# Side-chain swaps in a minibinder against a C39 family peptidase

The target is a C39 family peptidase from Chloroflexota.

Target sequence: MPNVLLPVPHFEQSRDGYCLPACVQMVLASFWGNQYNEATLAKILATKQYGTPIYNAKRLQQEGYQVVVSSLTKAQLESCLVEEQPVITRVWTAMLNYWDTETSHVVVVVGCNETAVFLNDPSLSAAPQMVVWDAFLAAWAEYDETAVILSKI

Starting binder sequence: DDDDDGGRGRGDYSPRTRKFLREIRRVIRIAKRKGSYEIARKARRVIRLVKEHRLSDRIVEKLAKRLIRKVARL

Predicted starting complex, target first:
Amino acid sequence: MPNVLLPVPHFEQSRDGYCLPACVQMVLASFWGNQYNEATLAKILATKQYGTPIYNAKRLQQEGYQVVVSSLTKAQLESCLVEEQPVITRVWTAMLNYWDTETSHVVVVVGCNETAVFLNDPSLSAAPQMVVWDAFLAAWAEYDETAVILSKI
Amino acid sequence: DDDDDGGRGRGDYSPRTRKFLREIRRVIRIAKRKGSYEIARKARRVIRLVKEHRLSDRIVEKLAKRLIRKVARL
């Protein structure tokens, strides 16, 4: 049983390139209910068919959210989860046990325990996916441990 | 200083991880010589990750091989 598992609603991305809008949708819904559908979030985030830069999450500030895009440590990620804050992360999929290919991707960290993290991955209909810590840390390090934390002002 | 093998004792790493740590340090030297401070920074971050966490040999190998590919493209 995980030490922390947050009740983040899972949404599967509707198309390639939409992993960030889907992850944002999950986090917003976990705190404030369905604020936006995926298509509206894609417009706000300036999503393209080839993807959405994770720093575009800052565009949500125009919608009244406080947005932090920063590198975190493992300890800081764990502290976020203990504080009931899901964390959007950019990862290299080759390190994830359930991915067959390698690409840049975005997932929501929704929990962890001593050995593993739990991810809501918008590429899948099923959630959460369990990934051992060393695999997650390696996947996350490829993109400088970049994380997005959303809150309301 | 960059040559420190983790600083926690000589038994902290397997021989395979020590080998890959040496390869990652070589990536830093090559990246600096070729003017890629971004790749050098990423490689130093991987060394820090290996020092701070008990990563399996397989994960360390994957990290090292990716860095080697990046520097080879310079």
């Amino acid at each position: 049983m995980p030490n922390v598992l947050l009740p983040v609603p899972h949404f599967e991305q509707s198309r390639d390139g939409y992993c960030l809008p889907a992850c944002v949708q999950m986090v917003l819904a976990s705190f404030w209910g369905n604020q936006y559908n995926e298509a509206t979030l894609a417009k706000i985030l300036a999503t393209k068919q080839y993807g959405t830069p994770i720093y575009n999450a800052k565009r949500l500030q125009q919608e009244g959210y406080q947005v932090v895009v920063s590198s975190l440590t493992k300890a800081q990620l764990e502290s976020c989860l203990v504080e009931e804050q899901p964390v959007i992360t950019r990862v290299w999929t080759a390190m994830l046990n359930y991915w067959d290919t390698e690409t840049s991707h975005v997932v929501v960290v929704v929990g962890c325990n001593e050995t593993a993290v739990f991810l809501n991955d918008p590429s899948l209909s099923a959630a959460p996916q369990m990934v051992v810590w060393d695999a997650f840390l390696a996947a996350w390090a490829e993109y400088d441990e970049t994380a997005v934390i959303l809150s309301k002002i | 200083d960059d040559d420190d093998d983790g600083g926690r004792g000589r038994g902290d790493y397997s021989p395979r991880t020590r080998k890959f740590l040496r390869e990652i340090r070589r990536v830093i030297r090559i990246a600096k010589r070729k003017g890629s401070y971004e790749i050098a920074r990423k490689a130093r971050r991987v060394i820090r990750l290996v020092k701070e966490h008990r990563l399996s040999d397989r994960i360390v190998e994957k990290l090292a091989k990716r860095l080697i590919r990046k520097v080879a493209r310079l």

Every structure here is a prediction, and every effect on binding is computed from the modelled interface rather than measured.

1. The swap Arg66→Leu, in the binder's third helix, reduces predicted binding. Arginine lies against target Trp92 and Glu142 and forms salt bridges with target Glu102 and Glu142. Leucine has no charge to offer these acids, which may be why the mutant cannot be placed reliably on the target.

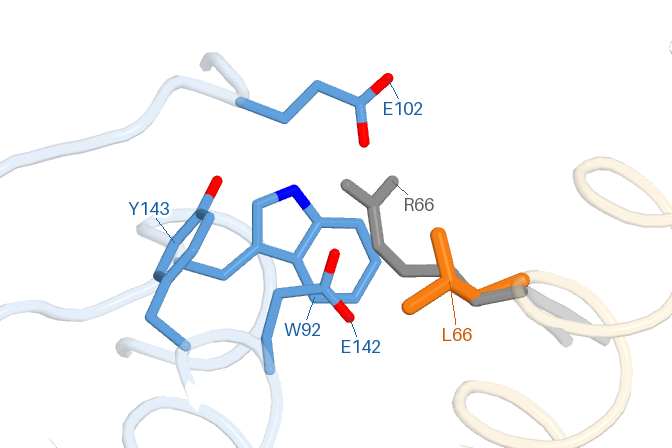
Arg66→Leu beside target Trp92, Glu102 and Glu142, with the old side chain gray, the new one orange and target residues blue. Each close-up shows one of several predicted models, with close polar atoms joined by dashes; the description keeps to bonds found in a majority of the models.

2. Pairing His53→Tyr, in the second helix, with Arg66→Leu is predicted to be harmful. Tyrosine keeps histidine's contact with target Leu137 and adds target Lys74. Leu66, however, only grazes target Trp92 and loses the arginine's salt bridges, while binder Lys42 loses its bridge to target Asp144. Neither swap is kept.

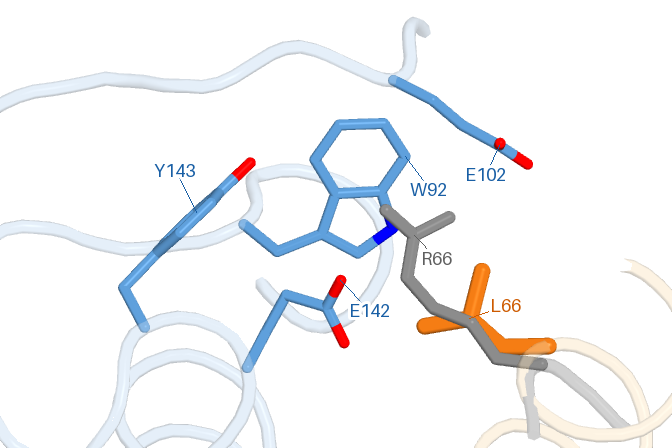
Arg66→Leu in the double mutant, with target Trp92, Glu102 and Glu142.

3. With Phe20→Tyr, predicted binding is unchanged. Neither ring at this first-helix position makes lasting contact with the target, so the added hydroxyl has no evident partner there. The starting binder remains the parent sequence.

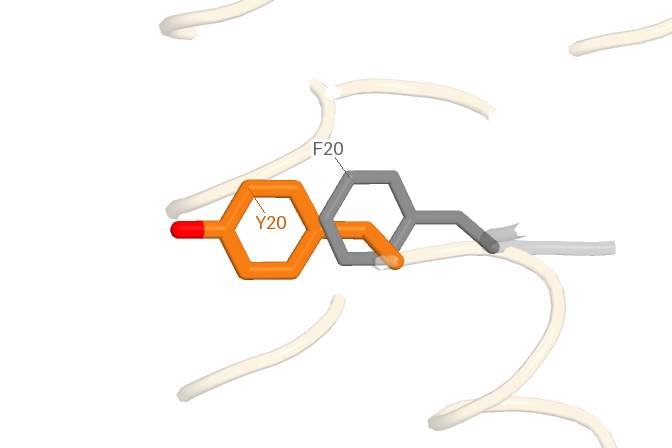
Phe20→Tyr, with no target residue near enough to draw.

4. Together, Leu63→Val and Arg66→His in the third helix improve predicted binding. Valine keeps leucine's contact with target Met95 but no longer reaches target Ala138. Histidine still rests against target Trp92 and Glu142, with a hydrogen bond to Glu142 replacing the salt bridges. These contacts do not readily explain the gain, and this mutant alone cannot assign it to either swap. Both enter the parent sequence.

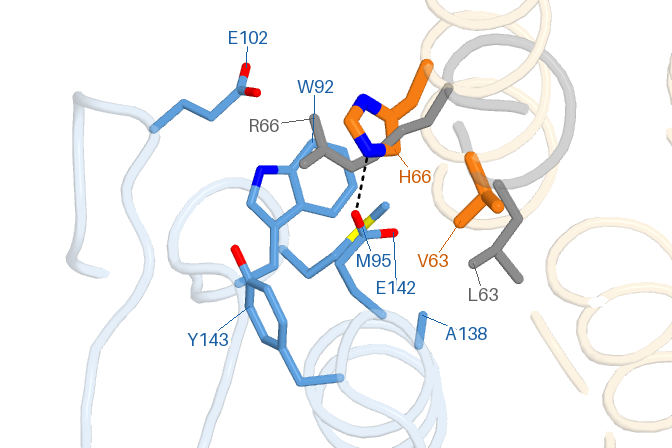
Leu63→Val and Arg66→His among target Trp92, Met95, Glu102, Ala138 and Glu142.

5. Gly7→Pro is predicted to be harmless. Proline restricts the backbone far more than glycine does, but this loop near the binder's N terminus has no persistent target contact with either residue. The swap is not carried forward.

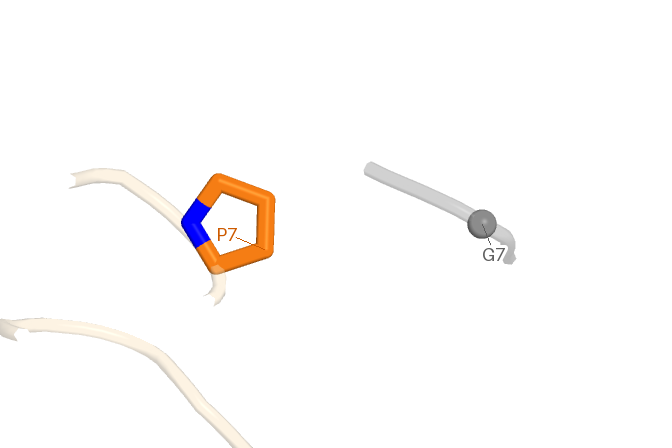
Gly7→Pro, with the old binder laid onto the new pose and no target residue nearby.

6. Ala43→Gly leaves predicted binding essentially unchanged. Neither residue engages the target from this second-helix site, and glycine's tendency to loosen helices brings no apparent penalty. The parent sequence keeps alanine.

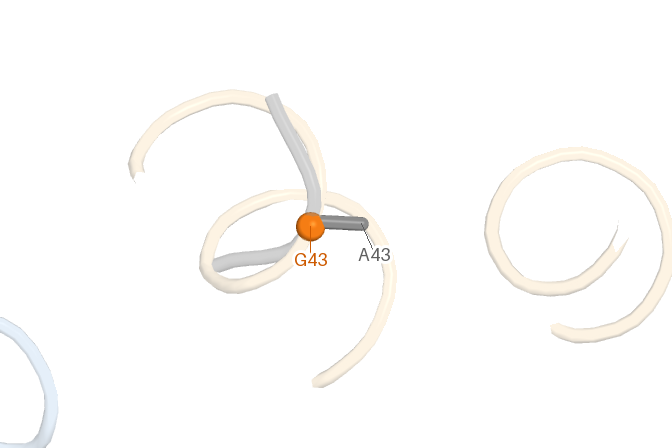
Ala43→Gly, with no target residue within drawing range.

7. Predicted binding is greatly reduced by Lys42→Gln with Lys62→Val, and no dependable pose emerges. In the parent sequence, Lys42 of the second helix makes a salt bridge to target Glu142 and a hydrogen bond to its backbone. Lys62 of the third helix hydrogen-bonds to the backbone of target Ala94 and lies along target Met95. Glutamine lacks the charge, and valine lacks both the reach and the amino group, so either loss could be responsible.

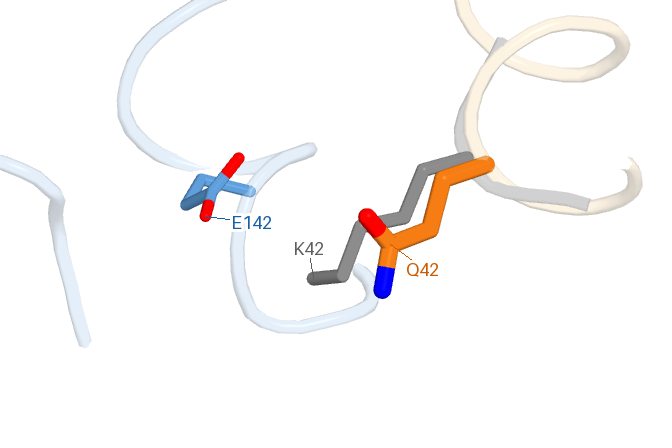
Lys42→Gln beside target Glu142, with the mutant laid onto the parent's pose.

8. The combination of Leu55→Arg and His66→Tyr is predicted to be very harmful. Leu55, in the loop between the binder's second and third helices, touches target Asp134, while His66 contacts target Trp92 and hydrogen-bonds to target Glu142. Arginine might seem a natural partner for the aspartate, yet the mutant has no well-defined placement. The loop may need a hydrophobic residue, or tyrosine may be too large for histidine's site.

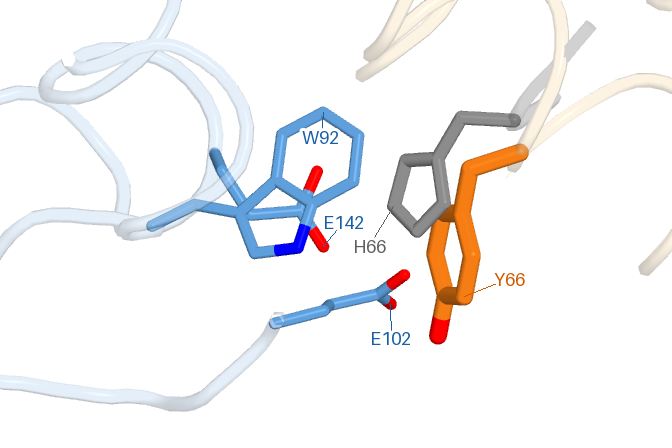
His66→Tyr laid onto the parent's pose, near target Trp92, Glu102 and Glu142.

9. Leu55→Tyr with Lys62→Ile sharply reduces predicted binding. A larger, hydroxyl-bearing ring replaces the leucine beside target Asp134, and isoleucine cannot reproduce lysine's hydrogen bond to the backbone of target Ala94. The modelled complex is too uncertain to show new contacts, and the two effects cannot be separated.

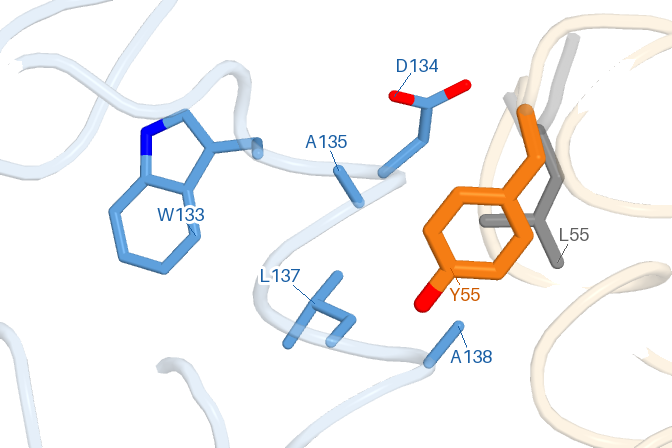
Leu55→Tyr laid onto the parent's pose, near target Asp134, Leu137 and Ala138.

10. Predicted binding is unchanged by the reversion His66→Arg. Arginine covers target Trp92 and Glu142 as histidine does, and trades the hydrogen bond for salt bridges to target Glu102 and Glu142. Because this mutant differs from the starting binder only by Leu63→Val, the valine probably accounts for the gain in mutant 4. Histidine stays in the parent sequence.

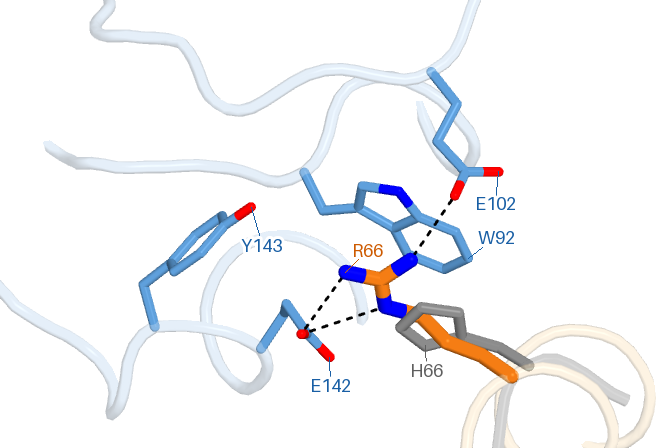
His66→Arg with target Trp92, Glu102 and Glu142.

11. Val63→Ala is predicted to be harmless. Valine sits against target Met95, whereas the shorter alanine hardly reaches it. Elsewhere, binder Arg69 gains a salt bridge to target Glu102. That bridge may offset the lost packing, or the packing may matter little. Valine is retained.

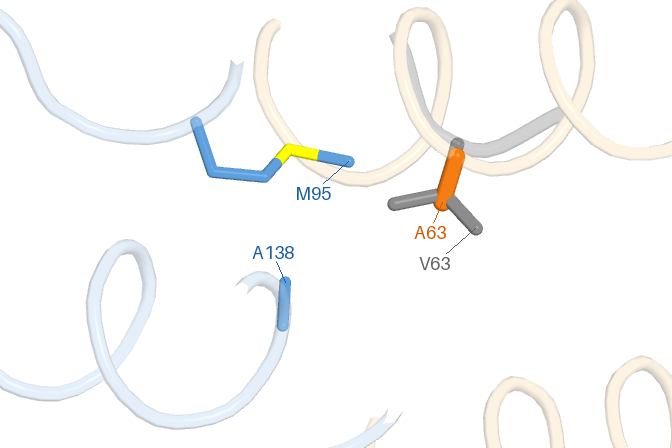
Val63→Ala beside target Met95 and Ala138.

12. With Leu55→Phe, predicted binding is greatly improved. Leucine contacts only target Asp134, but the phenyl ring also covers Leu137 and Ala138 on the same target helix, plausibly burying more nonpolar surface. Binder Leu49 loses its packing against target Leu137, and binder Arg69 gains a salt bridge to target Glu102. That bridge brings no net benefit in mutant 11, so the ring's own contacts are the likelier explanation. Phe55 joins the parent sequence.

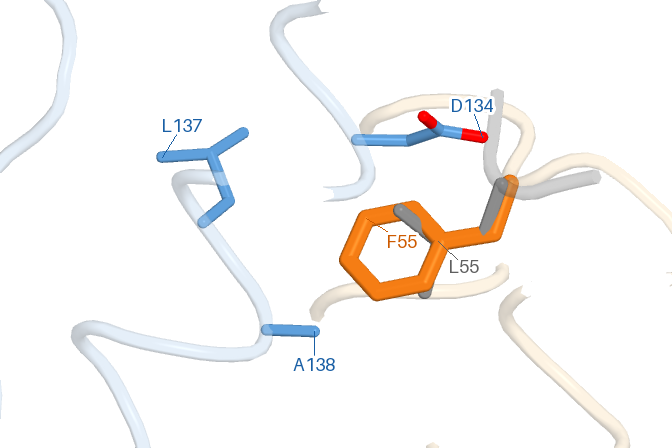
Leu55→Phe with target Asp134, Leu137 and Ala138.

13. Ile59→Trp, early in the third helix, is predicted to be very harmful. Isoleucine fits against target Asp134 and Ala135, while the tryptophan mutant finds no convincing pose. The two helices probably approach too closely here to admit an indole ring.

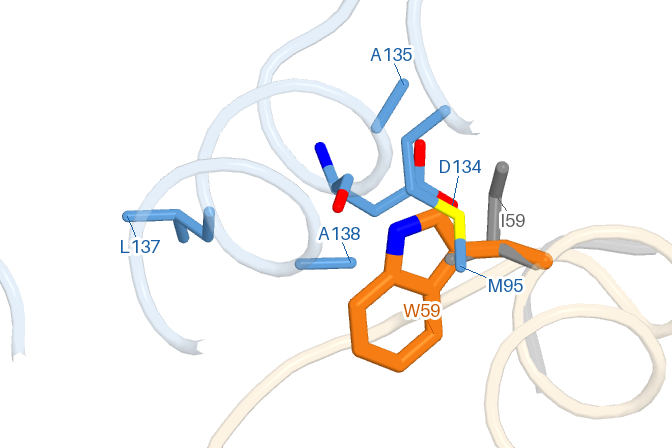
Ile59→Trp laid onto the parent's pose, near target Met95, Asp134 and Ala135.

14. Lys62→Pro greatly reduces predicted binding, leaving the binder's placement uncertain. Proline can neither donate lysine's hydrogen bond to the backbone of target Ala94 nor stretch along target Met95. It also lacks a backbone amide hydrogen and may distort the binder's third helix.

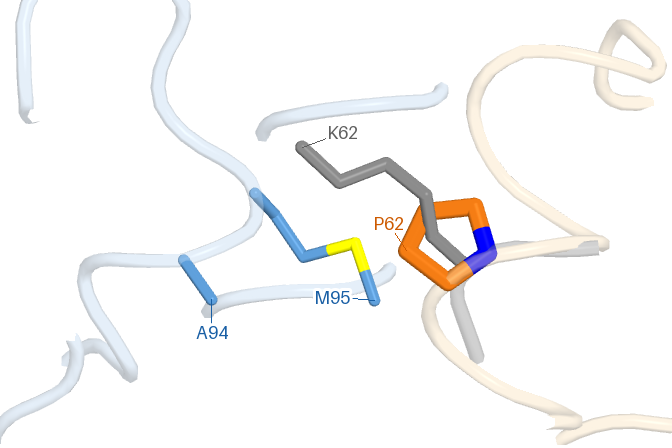
Lys62→Pro laid onto the parent's pose, beside target Ala94 and Met95.

15. A large reduction in predicted binding follows His66→Leu. The binder adopts a different pose, in which leucine meets target Ala94, Thr101 and Glu102 instead of Trp92 and Glu142. Histidine and arginine can both make polar bonds to target Glu142, and leucine cannot, which would explain its poor showing both here and in mutant 1.

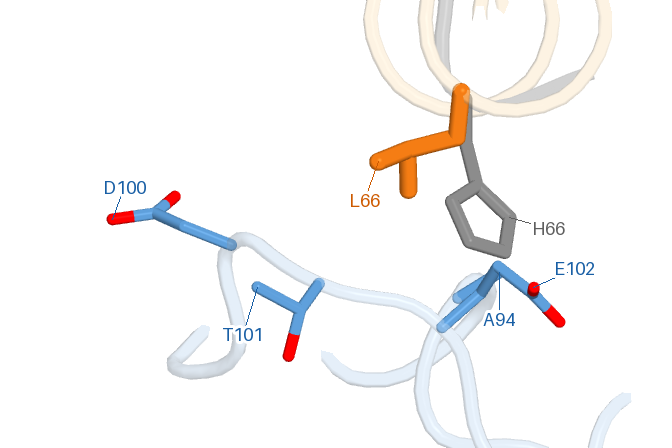
His66→Leu near target Ala94, Thr101 and Glu102, with the old binder laid onto the new pose.

16. Arg45→Leu and Leu49→Met, both in the second helix, are together predicted to be very harmful. Arg45 forms salt bridges with target Asp144 and Glu145, whereas Leu49 only brushes target Leu137, Ala141 and Glu145. The mutant gives no trustworthy pose. Losing the positive charge beside this acidic loop is the more obvious suspect, although neither swap is tested alone.

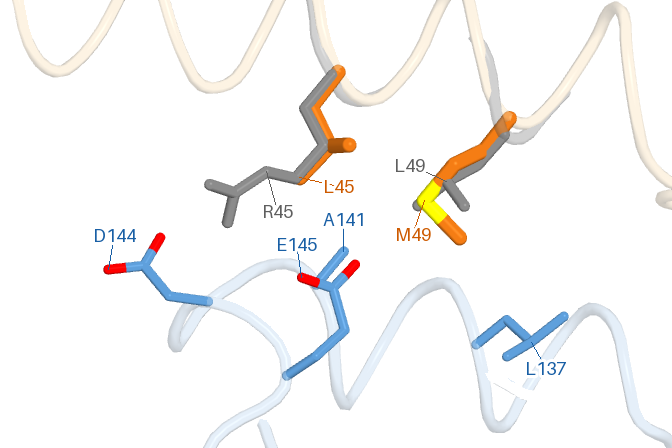
Arg45→Leu and Leu49→Met laid onto the parent's pose, near target Leu137, Ala141, Asp144 and Glu145.

17. When Phe55→Tyr accompanies Lys62→Tyr, predicted binding is greatly reduced and the pose becomes unreliable. The first swap adds a hydroxyl to the ring that covers target Asp134, Leu137 and Ala138, where burying a polar group could be costly. The second removes the amino group that bonds to the backbone of target Ala94. As in mutant 9, the simultaneous loss of Lys62 prevents a verdict on Tyr55 itself.

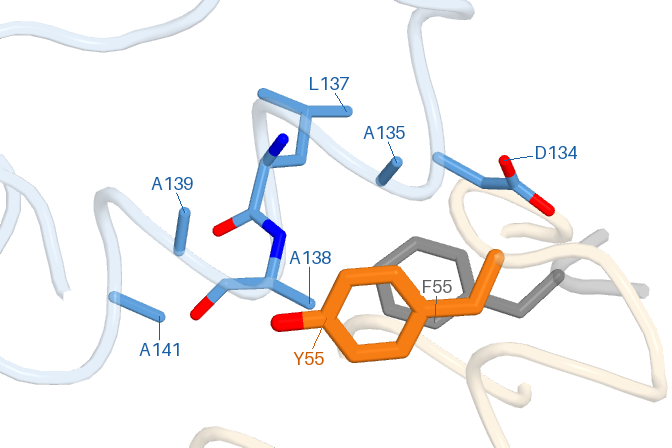
Phe55→Tyr laid onto the parent's pose, near target Asp134, Leu137 and Ala138.

18. Leu49→Met with Phe55→Gln is predicted to be very harmful, and the binder cannot be positioned with confidence. Leu49 has only glancing contacts, while the flexible, polar glutamine seems a poor substitute for a ring against target Leu137 and Ala138. Methionine may contribute too, since it also appears in mutant 16. The parent sequence stands.

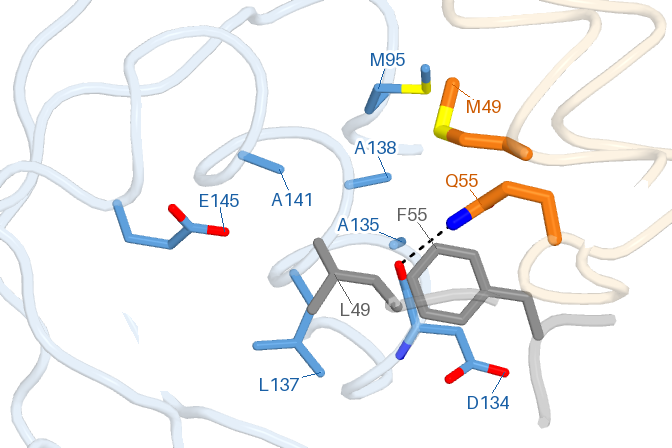
Phe55→Gln and Leu49→Met with target Asp134, Leu137, Ala138, Ala141 and Glu145.

The best design carries Leu55→Phe, Leu63→Val and Arg66→His, and its predicted binding is greatly improved over the start, with a confidently modelled interface.

Final binder sequence: DDDDDGGRGRGDYSPRTRKFLREIRRVIRIAKRKGSYEIARKARRVIRLVKEHRFSDRIVEKVAKHLIRKVARL

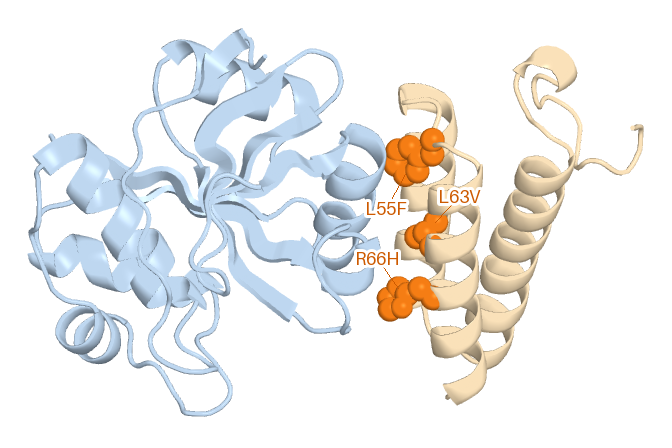
The final complex, with the target pale blue, the binder pale orange and side chains that differ from the start as orange spheres.

The predictions favor a binder with closely fitted hydrophobic residues bordered by positive and polar ones. Phenylalanine at position 55 gives the clearest gain, covering target Asp134, Leu137 and Ala138. Nearby, binder His53 meets target Lys74 and Leu137, Ser56 hydrogen-bonds to target Asp134, and Ile59 fits against target Asp134 and Ala135. Position 63, facing target Met95, suits a small residue such as valine or alanine.

Around this center, the models favor histidine or arginine at position 66, able both to lie against target Trp92 and to bond with target Glu142. Binder Lys62 reaches the backbone of target Ala94. Salt bridges join binder Lys42 and Lys70 to target Glu142, Arg45 to target Asp144 and Glu145, and Arg69 to target Glu102, although their individual worth is untested.

The swaps most clearly disfavored are tryptophan at 59, proline at 62 and leucine at 66. Other replacements of Lys62, loss of charge at 42 or 45, and polar residues at 55 also accompany large predicted losses, but that evidence comes only from double mutants.